Scientist: Here is the target, a TfoX/Sxy family protein from Acuticoccus, possibly just one domain of it: MDEADLQDLFAPFGPVTVNRMFGGKGVWADGVMIALVAYGELYMKTDAANAPMFEGEAPFSFRRGEKTITTNLVKLPAACFDDADMLVRYAASSLEAARRSAAKKPPRRARRGVRKER

And here is the starting nanobody: QVQLQESGGGLVQAGGSLRLSCAASGRTDDITAYAWFRQTPGKEREFVAAILLDFDATLYADSVKGRLTISRGNAKNTVSLQMNVLKPDDTAVYYCAAQSARGYRSTEYWGQGTQVTVSS

Predicted starting complex, target first:
């Protein structure tokens, strides 16, 4: 799934920016990451508020030693690829989840704030 | 500017192990991901493994799954690639990479590479 495919998919929702991530792609709307493309699949940001919408869909998971770690990124339902109204509802829910996550995040050293170039 | 220095490459027999290391310096506070790629002559650079720091998650190419492990190193701003059960097909130049993000914009930084040669 390339950048053009993602921009076409999300067009009913609004403009998105796609950046390359190693091993995948990040999908951004309004300054926050709302989705990850990994292993050829599209995973949407979720939290407790929107997780019920994704019931039955596979989360993005990975191995750490012998354990499987499950994330809060969940596969976009297949119907969203053919239903623009559904796509809009799901994408909007992930934007709100990403906004809630950003608002709760304790500053991890605030990343030094803005630094002016010399 | 982020500078990356790889180490740990060399010659090893098939079935053996190597541990690659990569140290990042410069403006490292905004790094959001580290990765390893590899390249054989006449082929394009191939993704091997990544750590996505924002998700505390790792990704692997299918060809290396279960044999190669990416992890944060013991020293600050380092990443390692543990390579087990090596095969001649793993022979390549291995590149460390880092992604630095500022909002939706990102910059990729690359090391100069370290040679891994696996003899049969």
């Amino acid at each position: 799934m390339d950048e053009a495919d993602l921009q076409d998919l999300f067009a009913p929702f609004g403009p998105v920016t796609v950046n390359r991530m190693f091993g995948g792609k990040g999908v951004w709307a309004d300054g926050v990451m709302i989705a990850l493309v990994a292993y050829g699949e599209l995973y949407m940001k979720t939290d407790a508020a929107n997780a019920p919408m994704f019931e039955g869909e596979a989360p993005f998971s990975f191995r750490r030693g012998e354990k499987t770690i499950t994330t809060n990124l969940v596969k976009l339902p297949a119907a969203c690829f053919d239903d623009a109204d559904m796509l809009v509802r799901y994408a909007a829910s992930s934007l709100e989840a990403a906004r809630r996550s950003a608002a709760k995040k304790p500053p991890r050293r605030a990343r030094r704030g803005v630094r002016k170039e010399r | 500017q982020v500078q990356l220095q790889e180490s740990g490459g060399g010659l090893v027999q098939a079935g053996g192990s190597l541990r690659l290391s990569c140290a990042a310096s410069g403006r490292t506070d905004d790094i959001t991901a580290y990765a390893w790629f590899r390249q054989t002559p006449g082929k394009e650079r191939e993704f091997v493994a990544a750590i996505l720091l924002d998700f505390d998650a790792t990704l692997y190419a299918d060809s290396v799954k279960g044999r190669l492990t990416i992890s944060r190193g013991n020293a600050k701003n380092t990443v390692s690639l543990q390579m087990n059960v090596l095969k001649p097909d793993d022979t390549a130049v291995y590149y460390c990479a880092a992604q630095s993000a500022r909002g939706y914009r990102s910059t990729e930084y690359w090391g100069q590479g370290t040679q891994v040669t696996v003899s049969s």

How does it sit?

Colleague: Numbering each chain sequentially, the centrepiece is target Phe22, a loop residue surrounded by the binder's Ala33, Ala35, Phe37, Phe47, Ala50, Ala97, Gln99 and Glu108. The binder's CDR2 loop lies across a largely hydrophobic surface that includes target Met21, Met33, Leu36, Tyr39, Phe60 and Phe62. CDR3 reaches target Thr17, Arg20 and Trp28. All structures here are models, and every binding outcome is a prediction drawn from the modelled interface, with nothing measured.

Scientist: Binder Ala57 rests against target Phe60 and Phe62. What does A57V do?

Colleague: Predicted affinity is about the same. Valine meets the same rings, so its extra carbons seem to fit without adding much. The starting design remains the parent sequence, the best so far, on which each variant is built.

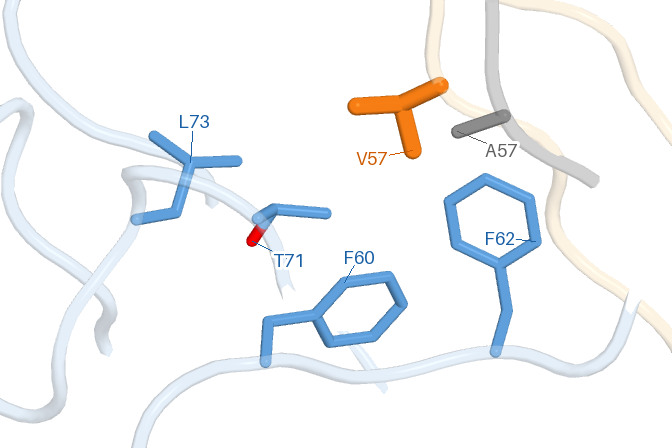
A57V beside target Phe60 and Phe62, with the old side chain gray, the new one orange and target residues blue. These views use one predicted model apiece and draw its polar contacts as dashes; only those that persist from model to model count as bonds in the text.

Scientist: What about F55S? Binder Phe55 lies against target Met33 and Leu73.

Colleague: That variant is expected to be a weaker binder, and it has no reliable modelled placement. A small, polar serine probably cannot cover the greasy patch the ring occupies. Phe55 stays.

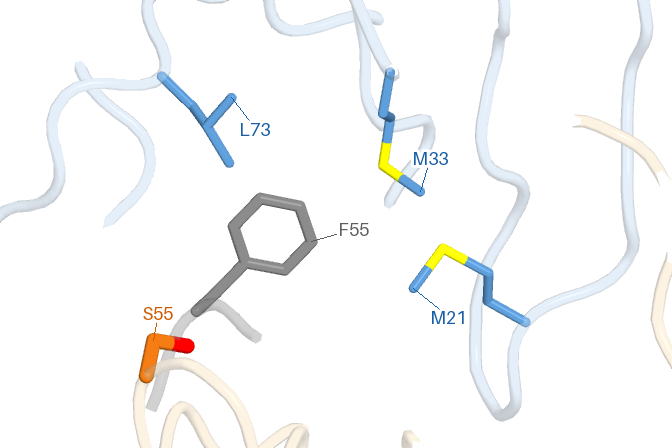
F55S laid onto the parent's pose, near target Met21, Met33 and Leu73.

Scientist: Binder Asp56 forms a salt bridge with target Arg64. And D56S?

Colleague: Computed binding holds steady, and the parent sequence is unchanged. The bridge disappears and serine only grazes target Phe62. That charge pair apparently contributes little, as is common when water competes for both partners.

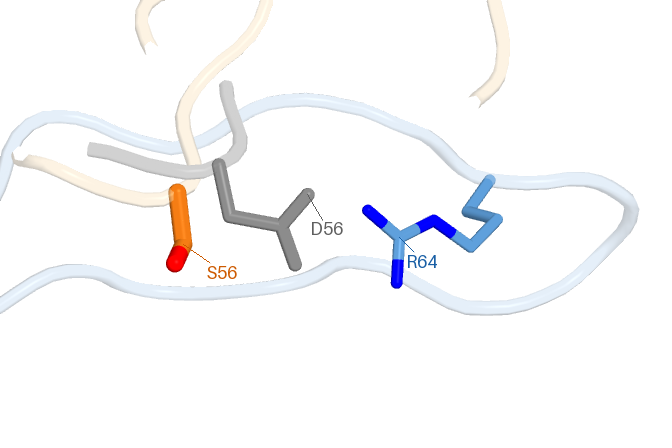
D56S with target Arg64.

Scientist: T58A replaces a binder threonine that only brushes target Tyr39, Phe60 and Phe62. What happens?

Colleague: Predicted affinity rises, and this becomes the parent sequence. Ala58 settles against target Phe62, while binder Phe55 gains target Leu36. Trimming the branched, polar side chain may let CDR2 sit more snugly.

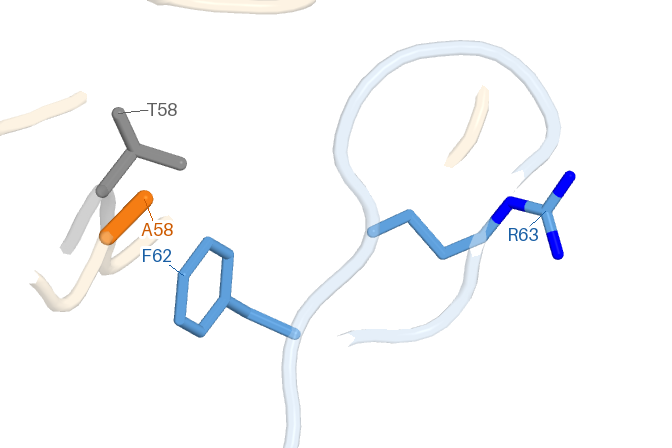
T58A near target Phe62 and Arg63.

Scientist: Binder Leu59 contacts target Gly23, Tyr39 and Phe60. How does L59V fare?

Colleague: Predicted affinity hardly moves, so Leu59 stays. The shorter valine keeps target Gly23 and Tyr39 but misses Phe60. Elsewhere, binder Glu108 gains a salt bridge to target Arg20 and binder Ala33 leaves target Phe22. The gains and losses may cancel.

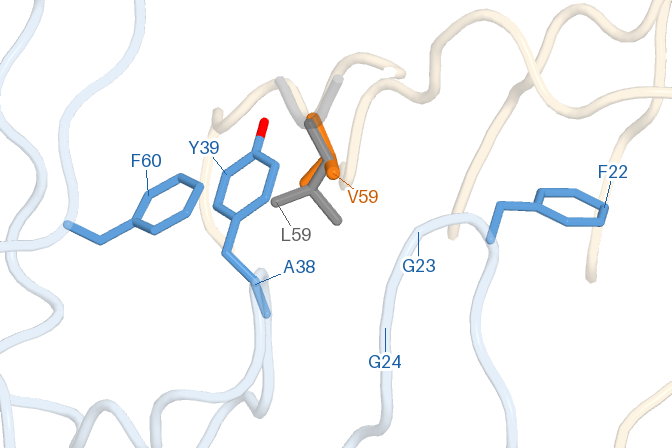
L59V among target Gly23, Tyr39 and Phe60.

Scientist: In CDR3, binder Ser106 skims target Arg20. What about S106I?

Colleague: Computed binding is essentially level, and the replacement is not kept. Isoleucine reaches target Asn19, but that contact alone seems to be worth little.

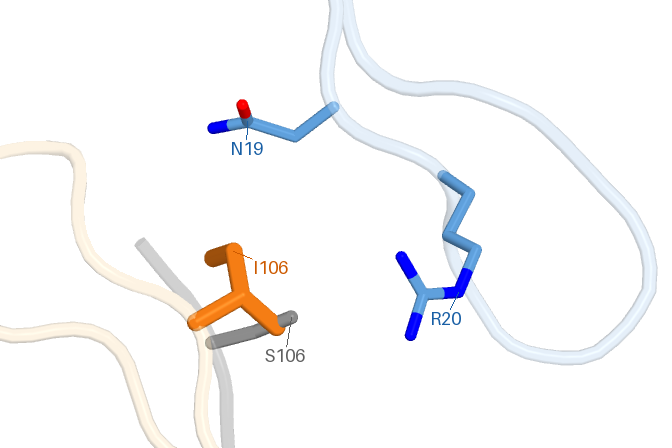
S106I beside target Asn19 and Arg20.

Scientist: What does A57V do with Ala58 in place? Binder Ala57 still touches target Phe60 and Phe62.

Colleague: This time it is predicted to stabilize the complex, and it joins the parent sequence. Valine touches the same rings, but the pose shifts and binder Phe55 gains target Met21, Gly26 and Ala35. Binder Leu52 lets go of target Leu36, and binder Lys65 of target Tyr39. The benefit probably comes from seating Phe55 better. A replacement that is neutral in one background can matter once its neighbour changes.

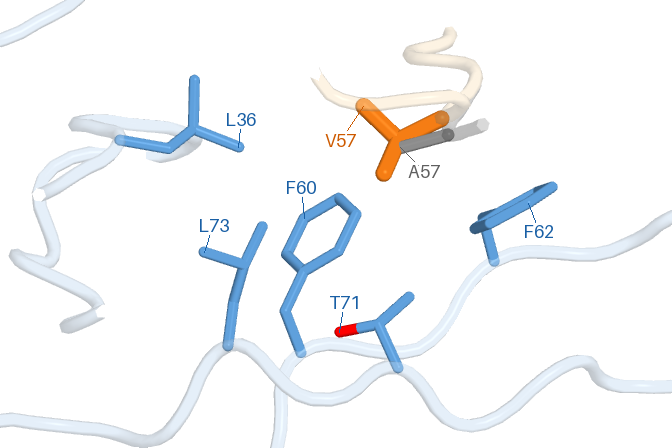
A57V near target Leu36, Phe60 and Phe62.

Scientist: Next is L59D, at the binder leucine lying on target Gly23, Tyr39 and Phe60.

Colleague: Predicted affinity falls sharply, and the model finds no dependable arrangement for the complex. Burying a carboxylate against a glycine and aromatic rings would likely cost water contacts with no positive charge to compensate. Leucine stays.

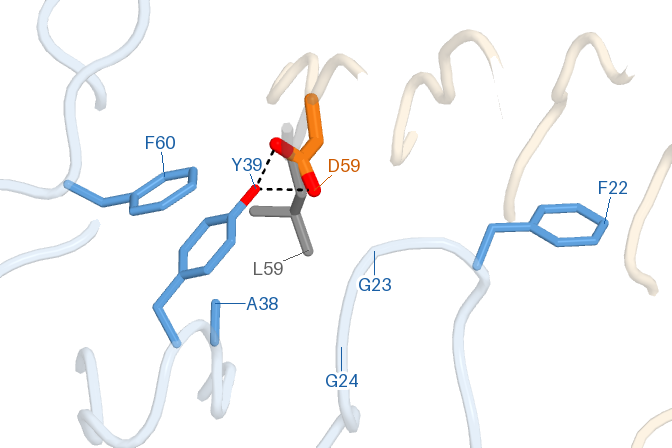
L59D near target Gly23, Tyr39 and Phe60.

Scientist: And L59Q, an uncharged replacement for that same leucine?

Colleague: It is expected to be a much weaker binder, so it is dropped. Glutamine keeps target Gly23 and Tyr39 but loses Phe60. Binder Leu52 regains target Leu36, while binder Phe55 slips off target Met21 and Gly26. Valine misses Phe60 too, at no evident cost in an earlier parent, so polarity and the disturbance to Phe55 are likelier causes.

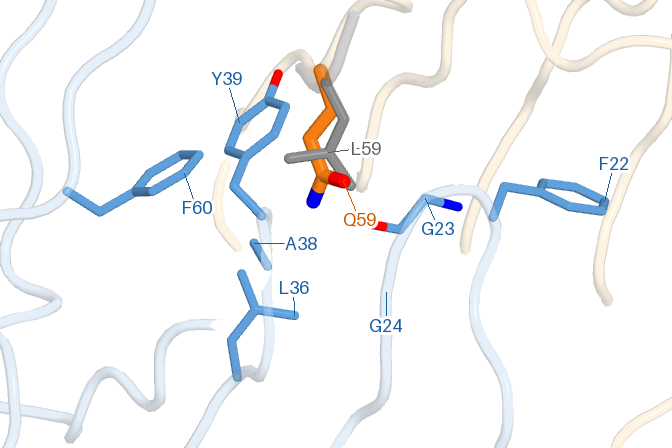
L59Q among target Gly23, Leu36, Tyr39 and Phe60.

Scientist: Consider F55L+L59T+Y104N. Binder Phe55 covers target Met21, Gly26, Met33, Ala35, Leu36 and Leu73. Binder Leu59 has its usual partners, and binder Tyr104 touches target Thr17.

Colleague: Computed binding goes down, and none is kept. In a shifted pose, Leu55 retains only target Met33 and Leu36, Thr59 only target Phe60, and Asn104 has no lasting contact. Binder Ala33 also leaves target Phe22. Thinner hydrophobic packing is a plausible cause, though no single replacement can be blamed.

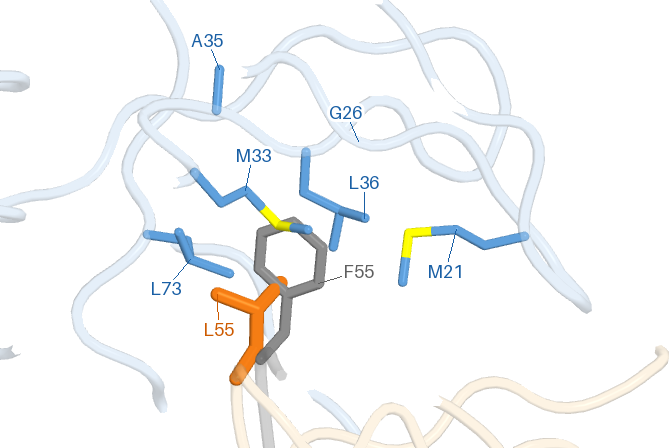
F55L among target Met21, Met33, Leu36 and Leu73.

Scientist: What about D56E+A58S+L59S? Binder Asp56 now only grazes target Phe62 and Arg64, Ala58 sits on target Phe62, and Leu59 on target Gly23, Tyr39 and Phe60.

Colleague: Predicted affinity is far lower, with no trustworthy pose, so the parent sequence stands. The serines put hydroxyls where nonpolar groups meet aromatic rings. That fits the other polar replacements at 59, but the effects cannot be separated here.

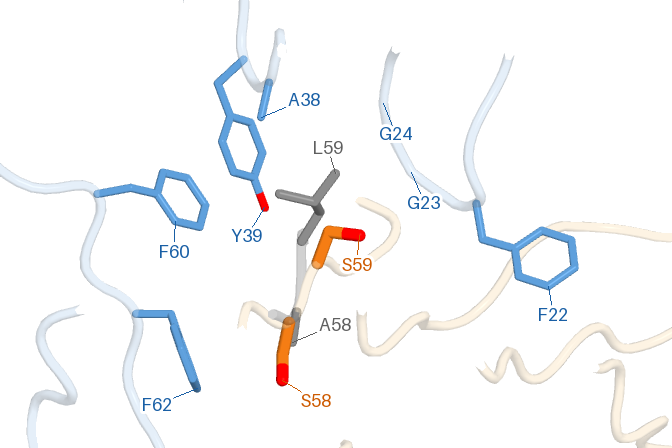
L59S and A58S near target Tyr39, Phe60 and Phe62.

Scientist: Then L52F+L59H+A98G. Binder Leu52 touches target Met21, Leu59 is as before, and Ala98 is marginally in contact with target Phe22.

Colleague: The set is predicted to destabilize the complex greatly and is discarded. His59 hydrogen-bonds to target Tyr39 and the Gly23 backbone but loses Phe60. Phe52 adds target Leu36, and Gly98 still just brushes target Phe22. The pose shifts, with binder Phe55 trading target Met21 and Gly26 for Lys45. The new bonds may not repay that displacement.

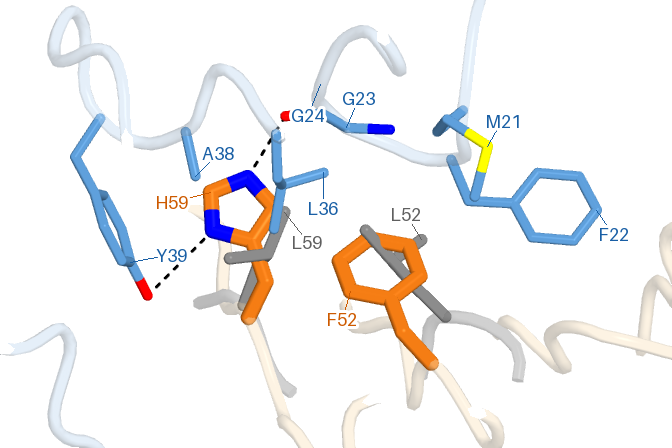
L59H and L52F near target Met21, Gly23, Leu36 and Tyr39.

Scientist: How about A50V+F55Y+A98D? Binder Ala50 contacts target Phe22, Ala98 grazes it, and Phe55 fills the patch around target Met21, Met33 and Leu36.

Colleague: Computed binding goes down steeply, and nothing carries forward. Tyr55 keeps only target Met33. Val50 and Asp98 meet target Phe22 much as the alanines do, and binder Gln99 gains a hydrogen bond to its backbone, but binder Ala33 loses it. The tyrosine hydroxyl may suit its patch poorly, or added bulk and charge may disturb the pocket around Phe22.

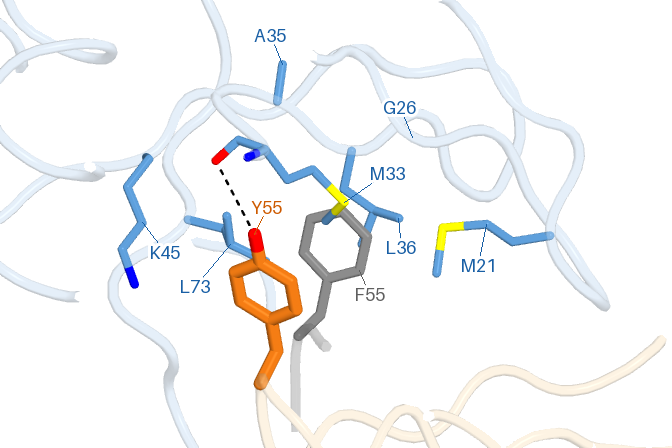
F55Y among target Met21, Met33, Leu36 and Lys45.

Scientist: What does L52Y do alone, where binder Leu52 meets target Met21?

Colleague: Predicted affinity falls, so leucine remains. Tyrosine keeps target Met21, adds Phe22 and hydrogen-bonds to its backbone, and binder Glu108 pairs with target Arg20. Yet binder Phe55 loses target Met21, Gly26 and Ala35. The larger ring appears to gain contacts at the expense of a more valuable neighbour.

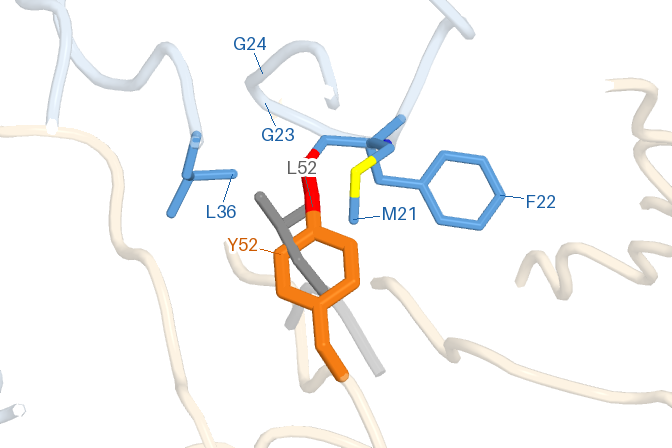
L52Y beside target Met21 and Phe22.

Scientist: Take D54E+A58G+Q99K. Binder Asp54 skims target Met21, Trp28 and Met33, and Ala58 rests on target Phe62. Binder Gln99 touches target Phe22 and hydrogen-bonds to the Arg20 backbone.

Colleague: Predicted affinity is much the same, and the parent sequence is retained. Glu54 lies more fully on target Trp28 and Met33, whereas Gly58 only brushes the nearby aromatics. Lys99 preserves both of glutamine's interactions, as a long side chain with a hydrogen-bond donor can. Small effects may offset each other.

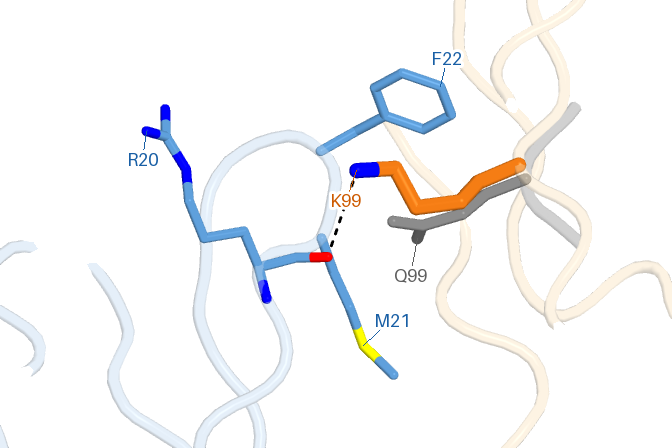
Q99K beside target Arg20, Met21 and Phe22.

Scientist: And A35D+L52V+Q99E? Binder Ala35 and Gln99 flank target Phe22, Gln99 also bonds to the target Arg20 backbone, and binder Leu52 touches target Met21.

Colleague: That is expected to be a far weaker binder, with no credible placement, and it is set aside. Acids lining the pocket for a phenyl ring are the likely problem, although the shorter Val52 could contribute.

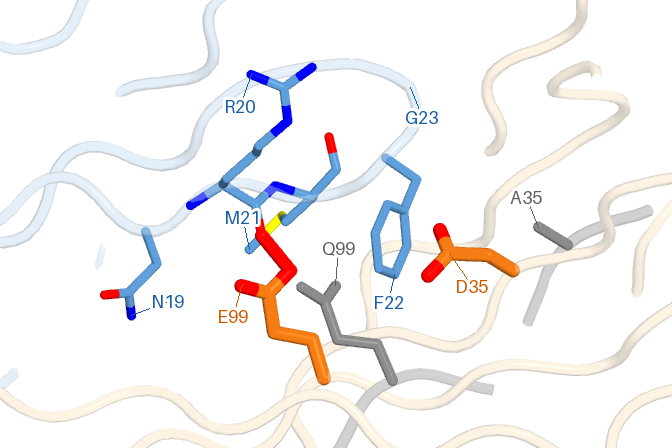
Q99E and A35D around target Arg20 and Phe22.

Scientist: L59F puts a ring where binder Leu59 meets target Gly23, Tyr39 and Phe60. What follows?

Colleague: Predicted affinity drops a long way, so Leu59 stays. Phenylalanine keeps all those partners, and a few contacts appear elsewhere, including binder Phe55 with target Lys45. But Phe55 loses target Met21, Gly26 and Ala35. Being hydrophobic seems insufficient at 59, where extra bulk may lever CDR2 out of its seat.

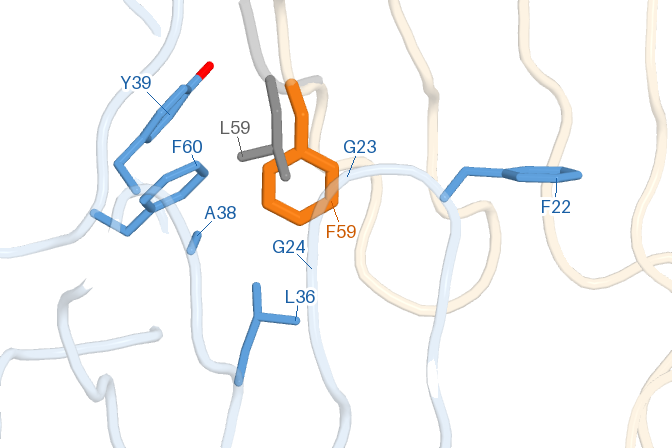
L59F among target Gly23, Tyr39 and Phe60.

Scientist: What about Y104T+S106I+E108D in CDR3? Binder Tyr104 touches target Thr17, Ser106 grazes target Arg20, and Glu108 lies against target Phe22.

Colleague: Predicted affinity is higher, making this the parent sequence. Ile106 rests on target Asn19 and Arg20, and Asp108 forms a salt bridge with Arg20 while keeping Phe22. Thr104 has no persistent contact, and binder Gln99 loses its backbone hydrogen bond. Holding the arginine by both packing and charge may explain the gain. Still, S106I alone is neutral in an earlier parent, and the credit belongs to the set.

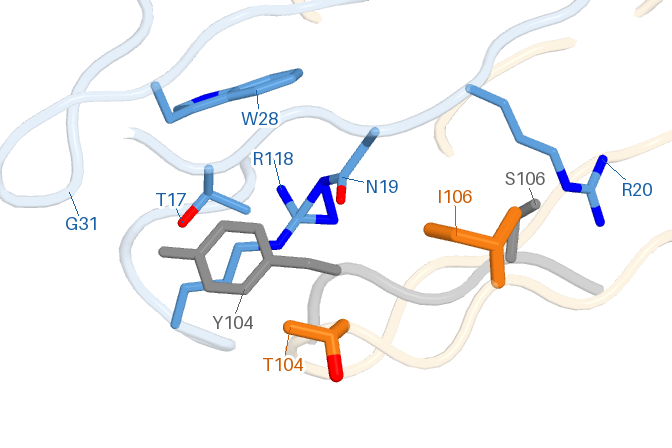
Y104T and S106I near target Thr17, Asn19, Arg20 and Trp28.

Scientist: Binder Ala101 has no regular partner on the target. Does A101M change anything?

Colleague: Computed binding stays about level, so alanine remains. Methionine reaches target Asn19 and Trp28, but ordering a flexible side chain may cost about as much as those contacts return.

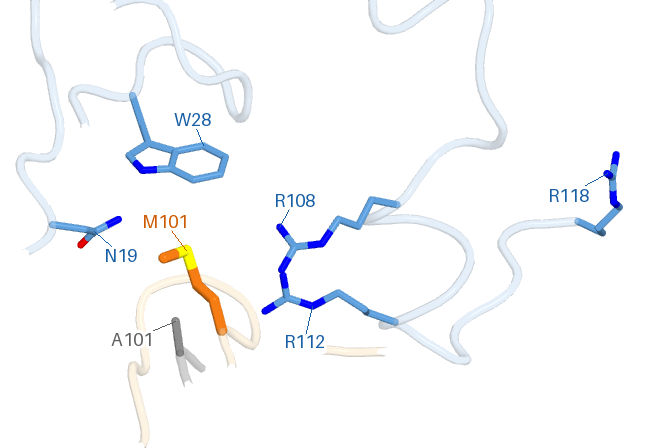
A101M near target Asn19 and Trp28.

Scientist: Which design comes out best overall?

Colleague: The one carrying A57V+T58A+Y104T+S106I+E108D. Its predicted affinity is far higher than the starting design's, though confidence in the modelled interface is only moderate. Its sequence is: QVQLQESGGGLVQAGGSLRLSCAASGRTDDITAYAWFRQTPGKEREFVAAILLDFDVALYADSVKGRLTISRGNAKNTVSLQMNVLKPDDTAVYYCAAQSARGTRITDYWGQGTQVTVSS

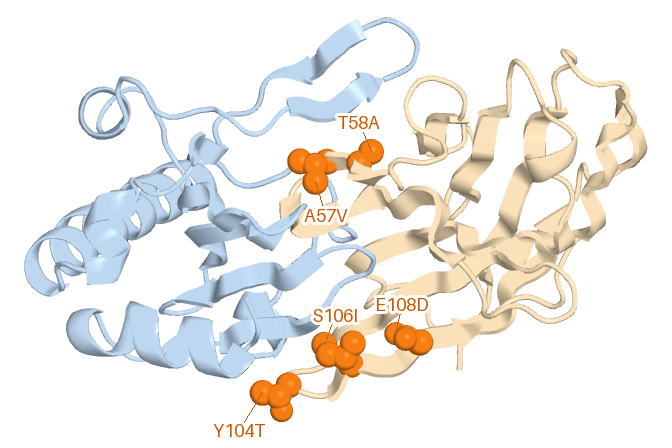
The whole final complex, with the target pale blue, the binder pale orange and side chains that differ from the start as orange spheres.

Scientist: So what does this target want from a binder?

Colleague: The predictions favor a mostly nonpolar pocket for target Phe22, built from binder alanines at 33, 35, 50 and 97 together with Phe37 and Phe47. They favor phenylalanine at binder position 55, seated against target Met21, Gly26, Trp28, Met33, Ala35 and Leu36, with leucine beside it at 52. Compact Val57 and Ala58 together suit target Phe60 and Phe62. Position 59 prefers a medium aliphatic side chain against target Gly23 and Tyr39. In CDR3, Ile106 and Asp108 around target Arg20 are favored as a set with Thr104.

The predictions argue against shrinking Phe55, putting polar, charged or aromatic residues at 59, enlarging 52 to tyrosine and, less certainly, placing acids around target Phe22. Extra hydrogen bonds or peripheral contacts bring no predicted benefit when they come with Phe55 pulled from its seat.